The target is a RidA family protein from Streptomyces, with the sequence: MSDEVRKISSGAPWEERFGYSRAVELPNGLVLVAGCTSTVNGRIDEGGPYEQTVTAFGVAVKALESLGLGREDVVRTRMYITHARDVDDVGRAHKELFDDVRPAATMLIVSGFVDPSLVVEVEVEAYRRTAAAS

The starting antibody Fv, numbered sequentially along each chain, is: VH: QVQLVQSGAEVKKPGASVKVSCKASGYTFEYYKINWMRQAPGQGLEWMGWIRAFFRLAKYADKFQGRVTFTLDTSISTAYMELSRLRSDDTAVYYCARDRYDPQGLAYWGQGTLVTVSS VL: DVVMTQSPLSLPVTLGQPASISCRSSQSLLLGYSTIALHWYLQKPGQSPQLLIYKASNRASGVPDRFSGSGSGTDFTLKISRVEAEDVGVYYCMQTVELPYTFGQGTKLEIK

Folding the sequences together gives this model.
């Protein structure tokens, strides 16, 4: 096993411009995924807070899948929202996606995002498990 | 506009299996759950479970666990419900339905598929 | 499982008069801080169910304003201010606060 941090790019221009990765995996098996949003402008005709949350977590989990991990390996979620009225829709999306996984979760109300049309951004952390010895 | 179109009526013998299809149109298929319900003749509605293309995640009511399987073919925007080891009390109209835009309430329903199980 | 109990199960109503249907749950239907996960459907004779009210009090698209929903906690009410002939059918409440999702038994509305 390498001591090096493995880095995943999605090819987004912001990654090169501001010097960040879509995801990084540490030698100990911890995986950090950069903030994900619904970047599908115009794709979701009905894209409210619930749908944006599902899409954002989908982007994050797809980054994990490129590393051979999945939704079941998520140990931490963070949800950043711009409106208190959206807590329940975002929370319900999280429950539907992770109720059988039960990651440590945080939801915060923030003043806004880089793109003001977004109402939710999410982060995930995952952990690569090894098979139990006995 | 959102539409869910189900496969036609089926007549099956006890012990057989049935596979009902639900073709969706008018929205991005992978972003929404497809719920499955059934309604026996003269009876109320019963939720069987749902499936979501994102994450390939399915949930089943305990009553149906082990006998029902939900699948999807995202290339043709179609959901499937397969119920095995059919009994006469599985005779019902089976419905697919999609959630509302902002997560609750089944706003869009298929037309229903009558499955009759008789000897 | 959350038990949903409707009353009455049969509701004959004179055309043009109000109607009221009760739904009681075996536990609170409050989801998170403010969402009430209670929905109402009408199944007209020979048709699929159609959504009337979602989240206890919100009318679905195309539903006439003579339909209204109210309630919180475990007690919910659907009201029709003036019953029309097209309102005939079976009304169901449904909870989505936890799996399995469950329906009330249904209330059959008829014009007497």
């Amino acid at each position: 096993m390498s001591d090096e941090v493995r880095k995943i790019s999605s090819g987004a221009p912001w990654e090169e411009r501001f010097g960040y990765s879509r995801a990084v995996e540490l030698p100990n098996g911890l995986v950090l995924v950069a903030g994900c949003t619904s970047t599908v402008n115009g794709r979701i005709d009905e894209g409210g807070p619930y749908e944006q949350t599902v899409t954002a977590f989908g982007v994050a989990v797809k980054a994990l899948e490129s590393l051979g991990l999945g939704r079941e390996d998520v140990v931490r979620t963070r949800m950043y929202i711009t409106h208190a009225r959206d807590v329940d829709d975002v929370g319900r999306a999280h429950k539907e996606l992770f109720d059988d996984v039960r990651p440590a979760a945080t939801m915060l109300i923030v003043s806004g995002f880089v793109d003001p049309s977004l109402v939710v951004e999410v982060e995930v952390e995952a952990y690569r498990r090894t098979a139990a010895a006995s | 506009q959102v539409q869910l179109v189900q496969s036609g009526a089926e007549v099956k013998k006890p012990g057989a299996s049935v596979k009902v299809s639900c073709k969706a149109s008018g929205y991005t298929f992978e972003y929404y759950k497809i719920n499955w319900m059934r309604q026996a003749p003269g009876q109320g509605l019963e939720w069987m479970g749902w499936i979501r293309a994102f994450f390939r995640l399915a949930k089943y009511a305990d009553k149906f666990q082990g006998r029902v399987t939900f699948t999807l073919d995202t290339s043709i925007s179609t959901a499937y419900m397969e119920l095995s080891r059919l009994r006469s009390d599985d005779t019902a109209v089976y419905y697919c339905a999609r959630d509302r835009y902002d997560p609750q309430g089944l706003a869009y329903w298929g037309q229903g598929t009558l499955v009759t199980v008789s000897s | 499982d959350v038990v949903m109990t409707q009353s009455p199960l049969s509701l004959p109503v004179t055309l043009g008069q109000p109607a009221s249907i009760s739904c009681r749950s075996s536990q609170s239907l409050l989801l998170g801080y403010s969402t009430i996960a209670l929905h109402w459907y009408l199944q007209k004779p020979g048709q699929s169910p159609q959504l009337l009210i979602y989240k206890a009090s919100n009318r679905a698209s195309g539903v006439p304003d003579r339909f209204s929903g109210s309630g919180s906690g475990t007690d919910f009410t659907l009201k029709i201010s003036r019953v029309e002939a097209e309102d005939v059918g079976v009304y169901y409440c449904m909870q989505t606060v936890e799996l399995p999702y469950t329906f009330g038994q249904g209330t059959k509305l008829e014009i007497k």

All structures and binding outcomes described here are computed predictions rather than measurements.

The first mutant combines VH Tyr101→Ile in CDR-H3 with VL Gly32→Lys in CDR-L1. The starting design, which is the initial template, has no reliable pose from which to read contacts. Within the binder, the double change decreases predicted affinity for the target and is dropped. The mutant's placement is also uncertain, so contacts cannot explain the loss.

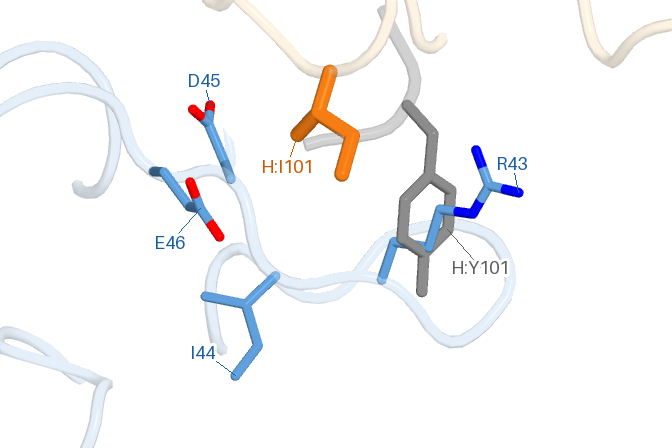
VH Tyr101→Ile near target Arg43, Ile44, Asp45 and Glu46, with the template overlaid on the mutant pose (old side chain gray, new orange, target residues blue). Each close-up shows one of several predicted models, with close polar atoms joined by dashes; some don't hold up in repeat predictions, and the text doesn't count them.

VH Arg52→Leu alters CDR-H2, where the arginine likewise has no assignable partner. The edit seems to enhance predicted affinity greatly, and this mutant becomes the template. Leu52 rests against target Val54, suggesting that the spot suits a hydrophobic side chain better than a long, charged one.

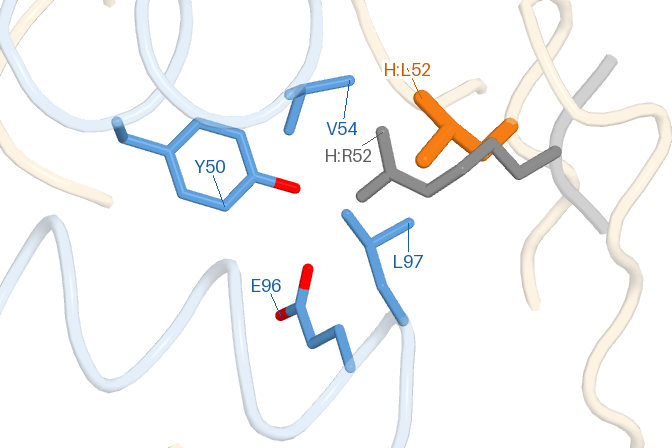
VH Arg52→Leu with target Tyr50, Val54, Glu96 and Leu97.

VL Leu31→Phe replaces a CDR-L1 residue that lies against target Arg92. In this binder, the edit boosts modelled binding and is kept. Phe31 touches target Asp88, Gly91, Arg92 and Lys95, while VH Leu52 gains contact with target Leu97. The broad ring probably covers more of this helix, where glycine leaves room among longer side chains.

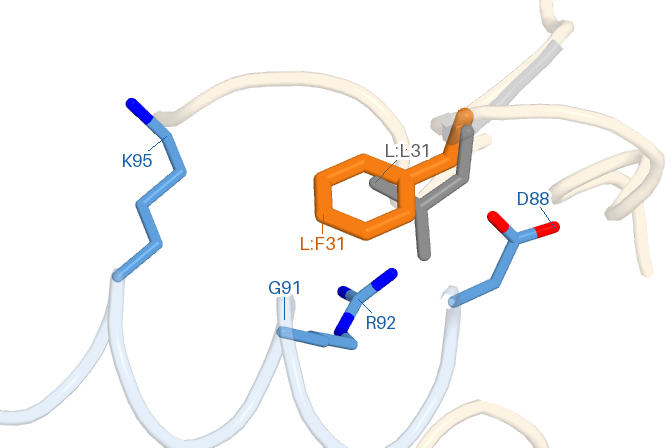
VL Leu31→Phe with target Asp88, Gly91, Arg92 and Lys95.

VH Thr28→Arg lies in CDR-H1, where threonine only grazes target Arg43. The change does not appreciably alter predicted affinity, and the template stands. Arg28 forms a salt bridge with target Asp45, and VH Asp102 is no longer near the like charge of target Asp89. The new ion pair may merely repay the cost of displacing water.

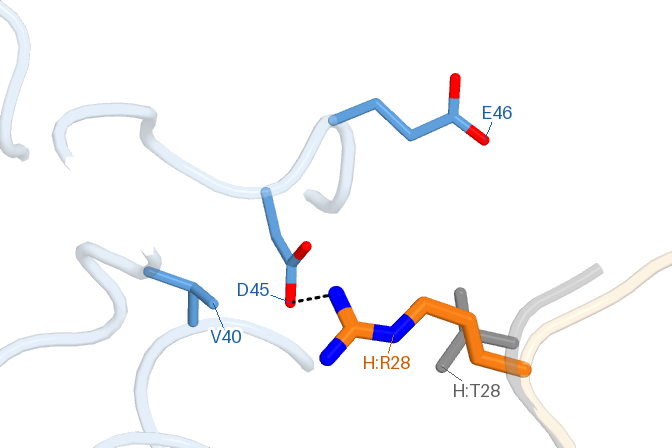
VH Thr28→Arg with target Val40, Asp45 and Glu46.

The next mutant pairs VH Phe54→Leu in CDR-H2 with VH Tyr101→Arg, whose original side chains touch target Gly58 and Glu46, respectively. The pair seems to enhance computed affinity, and both edits enter the template. Leu54 contacts target Val54 as well as Gly58, while Arg101 hydrogen-bonds to the backbone of target Glu46 and rests on Gly47. VH Gln104 gains a hydrogen bond to target Arg92, and VH Asp102 a backbone hydrogen bond to target Glu51, although this brings two acids together. VH Leu52 loses target Leu97. Arginine plausibly suits the acidic target loop, but this mutant alone cannot apportion credit.

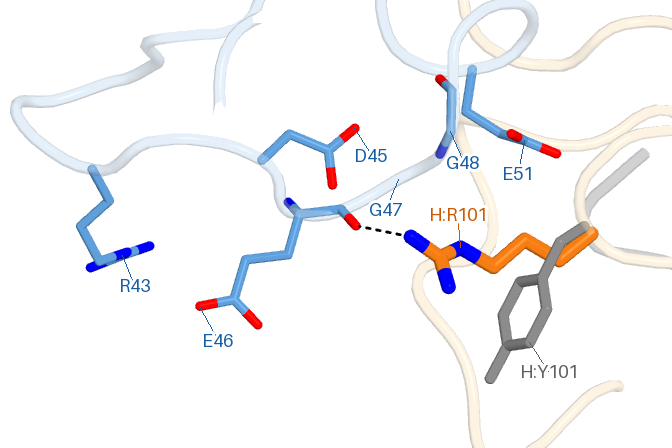
VH Tyr101→Arg with target Arg43, Asp45, Glu46, Gly47, Gly48 and Glu51.

VH Leu57→Trp and VH Lys59→Asn both fall in CDR-H2, where the leucine packs against target Arg71 and Leu97 and the lysine brushes Glu96 and Asp100. In this binder, the edits sharply reduce predicted binding and are discarded. Trp57 touches target Arg71 and Asp100 but not Leu97, and Asn59 has no lasting partner. Lost hydrophobic packing, the removal of a positive charge near two acids, or both may be responsible.

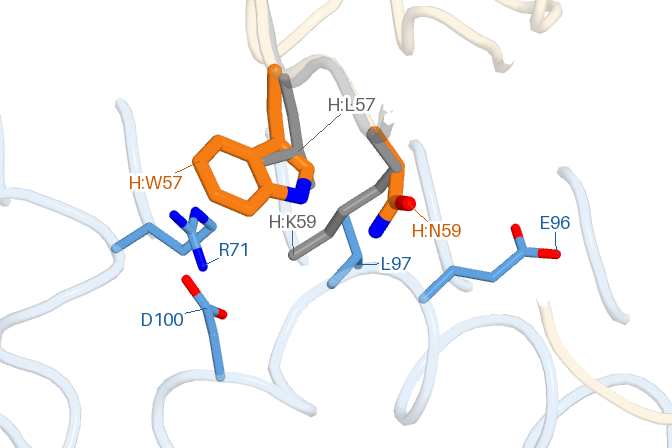
VH Leu57→Trp and Lys59→Asn with target Arg71, Glu96, Leu97 and Asp100.

VH Arg101→Tyr is combined with VL Thr96→Ser in CDR-L3. The arginine engages target Glu46 and Gly47, and the threonine makes a backbone hydrogen bond to target Arg92. Together the changes decrease expected affinity, so neither is kept. Ser96 preserves its bond, but VH Tyr101 only skims target Tyr50 and Glu51, and VH Gln104 loses its hydrogen bond to Arg92. Release of the target loop is a likely cause, though the serine may contribute.

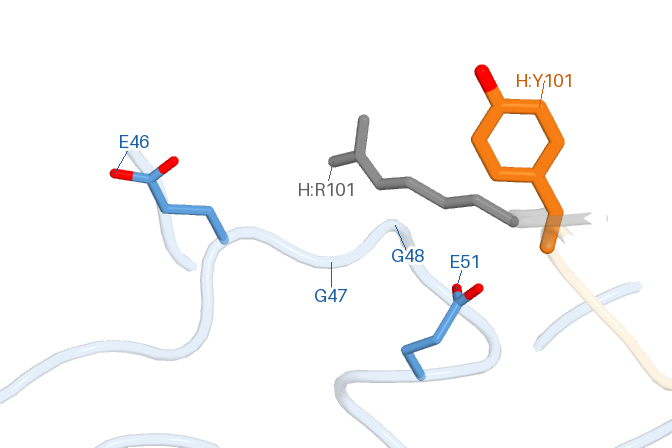
VH Arg101→Tyr with target Glu46, Gly47, Gly48 and Glu51.

Another mutant carries VH Lys33→Arg in CDR-H1 and VL Tyr33→Lys in CDR-L1. The original lysine packs and forms a salt bridge with target Glu96, near the like charge of Arg92; the tyrosine covers target Val87 and makes a backbone hydrogen bond to Asp88. The edits seem to diminish predicted affinity and are set aside. The polar interactions survive, but packing against Glu96 and Val87 disappears, as does that between VH Leu52 and target Val54. Preserving charge pairs and hydrogen bonds apparently does not make up for a looser fit.

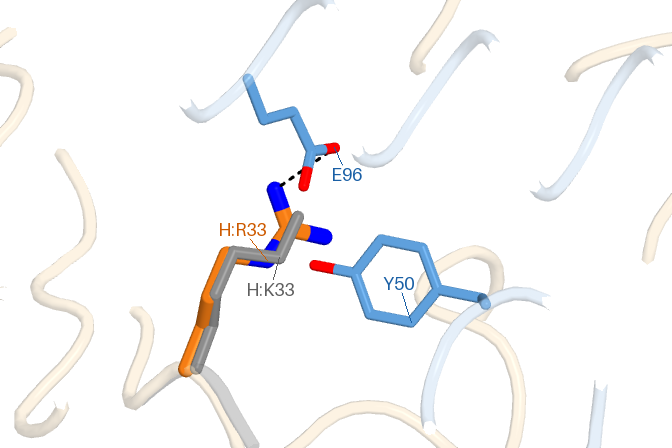
VH Lys33→Arg with target Tyr50 and Glu96.

VH Arg101→His accompanies VL Thr35→Tyr in CDR-L1. The arginine contacts target Glu46 and Gly47, while the threonine holds target Asp88 through packing and both backbone and side-chain hydrogen bonds. In this binder, the pair reduces modelled binding, leaving the template unchanged. His101 trades the loop for target Tyr50, Glu51 and Asp89. Tyr35 reaches target Arg92 but gives up the side-chain bond to Asp88, and VL Lys55 loses its salt bridge to Asp89. The new contacts presumably count for less than those surrendered.

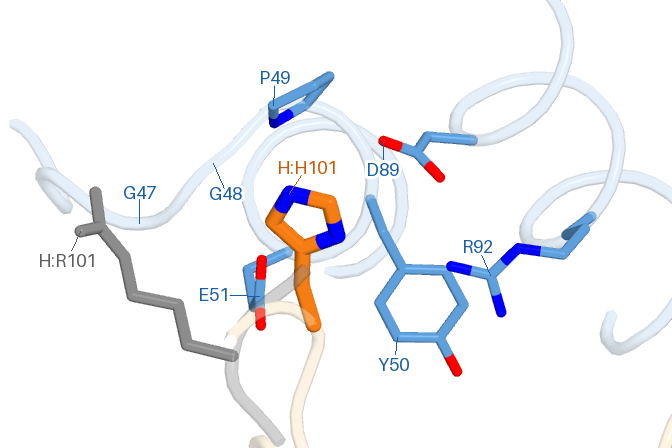
VH Arg101→His with target Gly47, Tyr50, Glu51, Asp89 and Arg92.

VH Asp102→Gly changes a CDR-H3 acid that makes a backbone hydrogen bond to target Glu51 and sits near the negative charges of Glu51 and Asp89. The change leaves predicted affinity for the target about the same and is not adopted. Gly102 retains the backbone bond. Any relief from repulsion may be offset by glycine's greater flexibility.

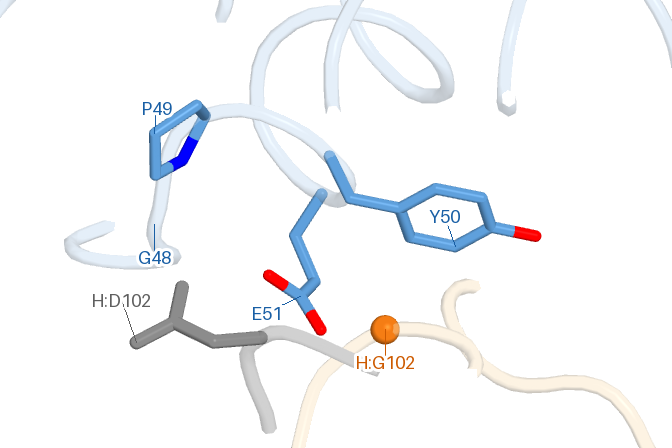
VH Asp102→Gly with target Gly48, Pro49, Tyr50 and Glu51.

VL Phe31→Asp is tested with VL Tyr101→Gln in CDR-L3. The phenylalanine spans target Asp88, Gly91, Arg92 and Lys95, and the tyrosine hydrogen-bonds to Arg92. The edits seem to diminish computed affinity greatly, and the template is retained. Asp31 makes only a salt bridge to Arg92, and Gln101 finds no stable partner. VH contacts also shift, with some gained but packing against target Val54 and Glu96 lost. An ion pair appears to be a poor substitute for the two aromatic residues, whose separate contributions are unresolved.

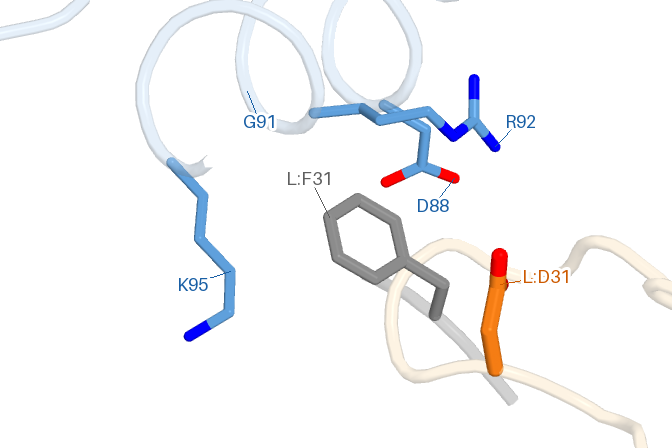
VL Phe31→Asp with target Asp88, Gly91, Arg92 and Lys95.

VH Tyr31→Ile in CDR-H1 is paired with VH Asp102→Asn. The tyrosine lies against target Asp45 and Thr55, and the aspartate near target Glu51 and Asp89. In this binder, the edits boost predicted binding, and both join the template. Ile31 packs against Glu51, and Asn102 keeps the backbone bond to it without charge repulsion. VH Tyr32 and VH Gln104 gain hydrogen bonds to target Glu51 and Glu96, respectively, while VH Leu52 and VH Arg101 lose their packing against target Val54 and Gly47. Since glycine also removes the acid without predicted benefit, neutralization alone is an unlikely explanation.

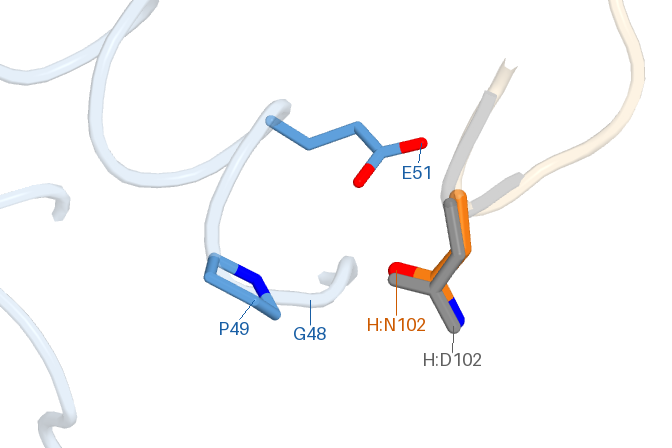
VH Asp102→Asn with target Gly48, Pro49 and Glu51.

VH Leu52→Phe enlarges a residue that now makes only glancing contact with target Leu97. Within the binder, the change does not noticeably alter expected affinity and is not carried forward. Phe52 reaches target Val54 and VL Tyr101 hydrogen-bonds to target Arg92, but VH Ile31 loses target Glu51 and VH Gln104 its bond to target Glu96. The position appears to tolerate either hydrophobic side chain.

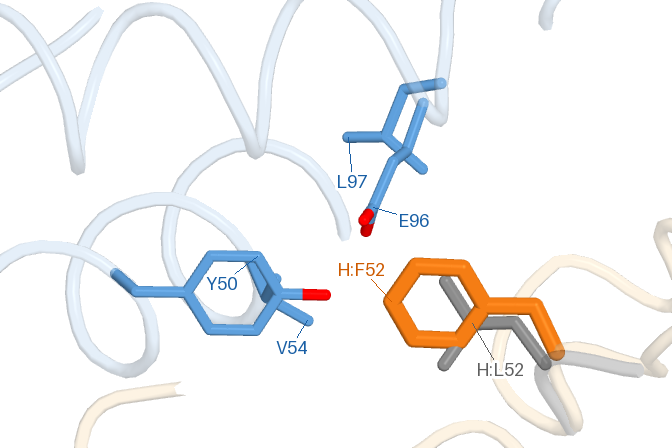
VH Leu52→Phe with target Tyr50, Val54, Glu96 and Leu97.

VH Leu54→Lys and VH Phe55→Lys alter neighbors in CDR-H2. The leucine touches target Val54 and Gly58, and the phenylalanine sits among target Phe57, Gly58, Val61, Arg71 and Leu97. The pair seems to diminish predicted affinity severely and is rejected. Neither lysine maintains contact, and VH Tyr32, Lys33 and Gln104 also lose interactions. This largely nonpolar patch probably cannot compensate for burying charged groups.

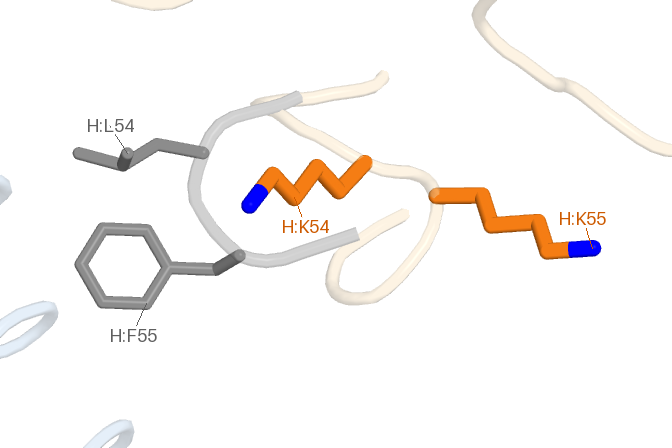
VH Leu54→Lys and Phe55→Lys, with the template overlaid on the mutant pose and no target residue near enough to draw.

The highest-ranked design carries VH Tyr31→Ile, Arg52→Leu, Phe54→Leu, Tyr101→Arg and Asp102→Asn, together with VL Leu31→Phe. It has a confidently modelled interface and is predicted to bind far better than the starting design. Its sequence is: VH: QVQLVQSGAEVKKPGASVKVSCKASGYTFEIYKINWMRQAPGQGLEWMGWILALFRLAKYADKFQGRVTFTLDTSISTAYMELSRLRSDDTAVYYCARDRRNPQGLAYWGQGTLVTVSS VL: DVVMTQSPLSLPVTLGQPASISCRSSQSLLFGYSTIALHWYLQKPGQSPQLLIYKASNRASGVPDRFSGSGSGTDFTLKISRVEAEDVGVYYCMQTVELPYTFGQGTKLEIK

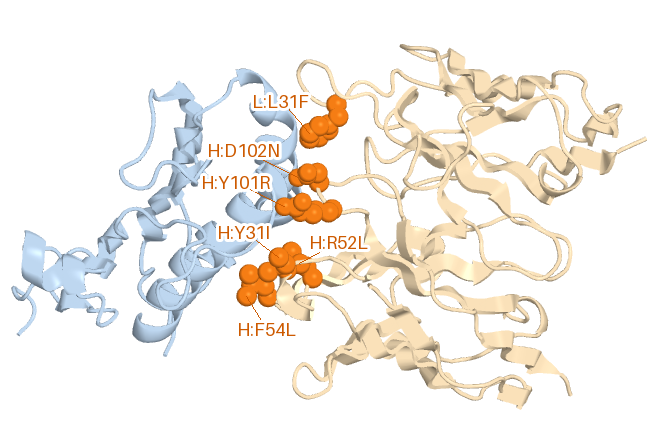
The final complex, with the target pale blue, the binder pale orange and side chains that differ from the start as orange spheres.

The predictions favor a hydrophobic CDR-H2, with VH Leu54, Phe55 and Leu57 covering the helical surface around target Val54, Gly58, Val61 and Leu97, and leucine or phenylalanine at VH 52. They also favor aromatic residues at VL 31 and 33, along the target helix from Val87 to Lys95.

Polar partners complete this interface. VH Lys33, VH Lys59 and VL Lys55 pair with target Glu96, Asp100 and Asp89, respectively, and the small hydroxyl residues VL Ser34 and Thr35 hold target Asp88. VH Ile31, Tyr32 and a neutral Asn102 meet target Glu51, while VH Gln104 bridges target Arg92 and Glu96. The better-ranked designs have arginine at VH 101, although that position is never varied alone.

The models argue against charged side chains at VH 52 and, on the evidence of paired edits, at VH 54 and 55 and VL 31 and 33. With the same caveat, they disfavor bulky rings at VH 57 and VL 35. An added salt bridge does not by itself improve predicted binding, and is not worth trading for close packing.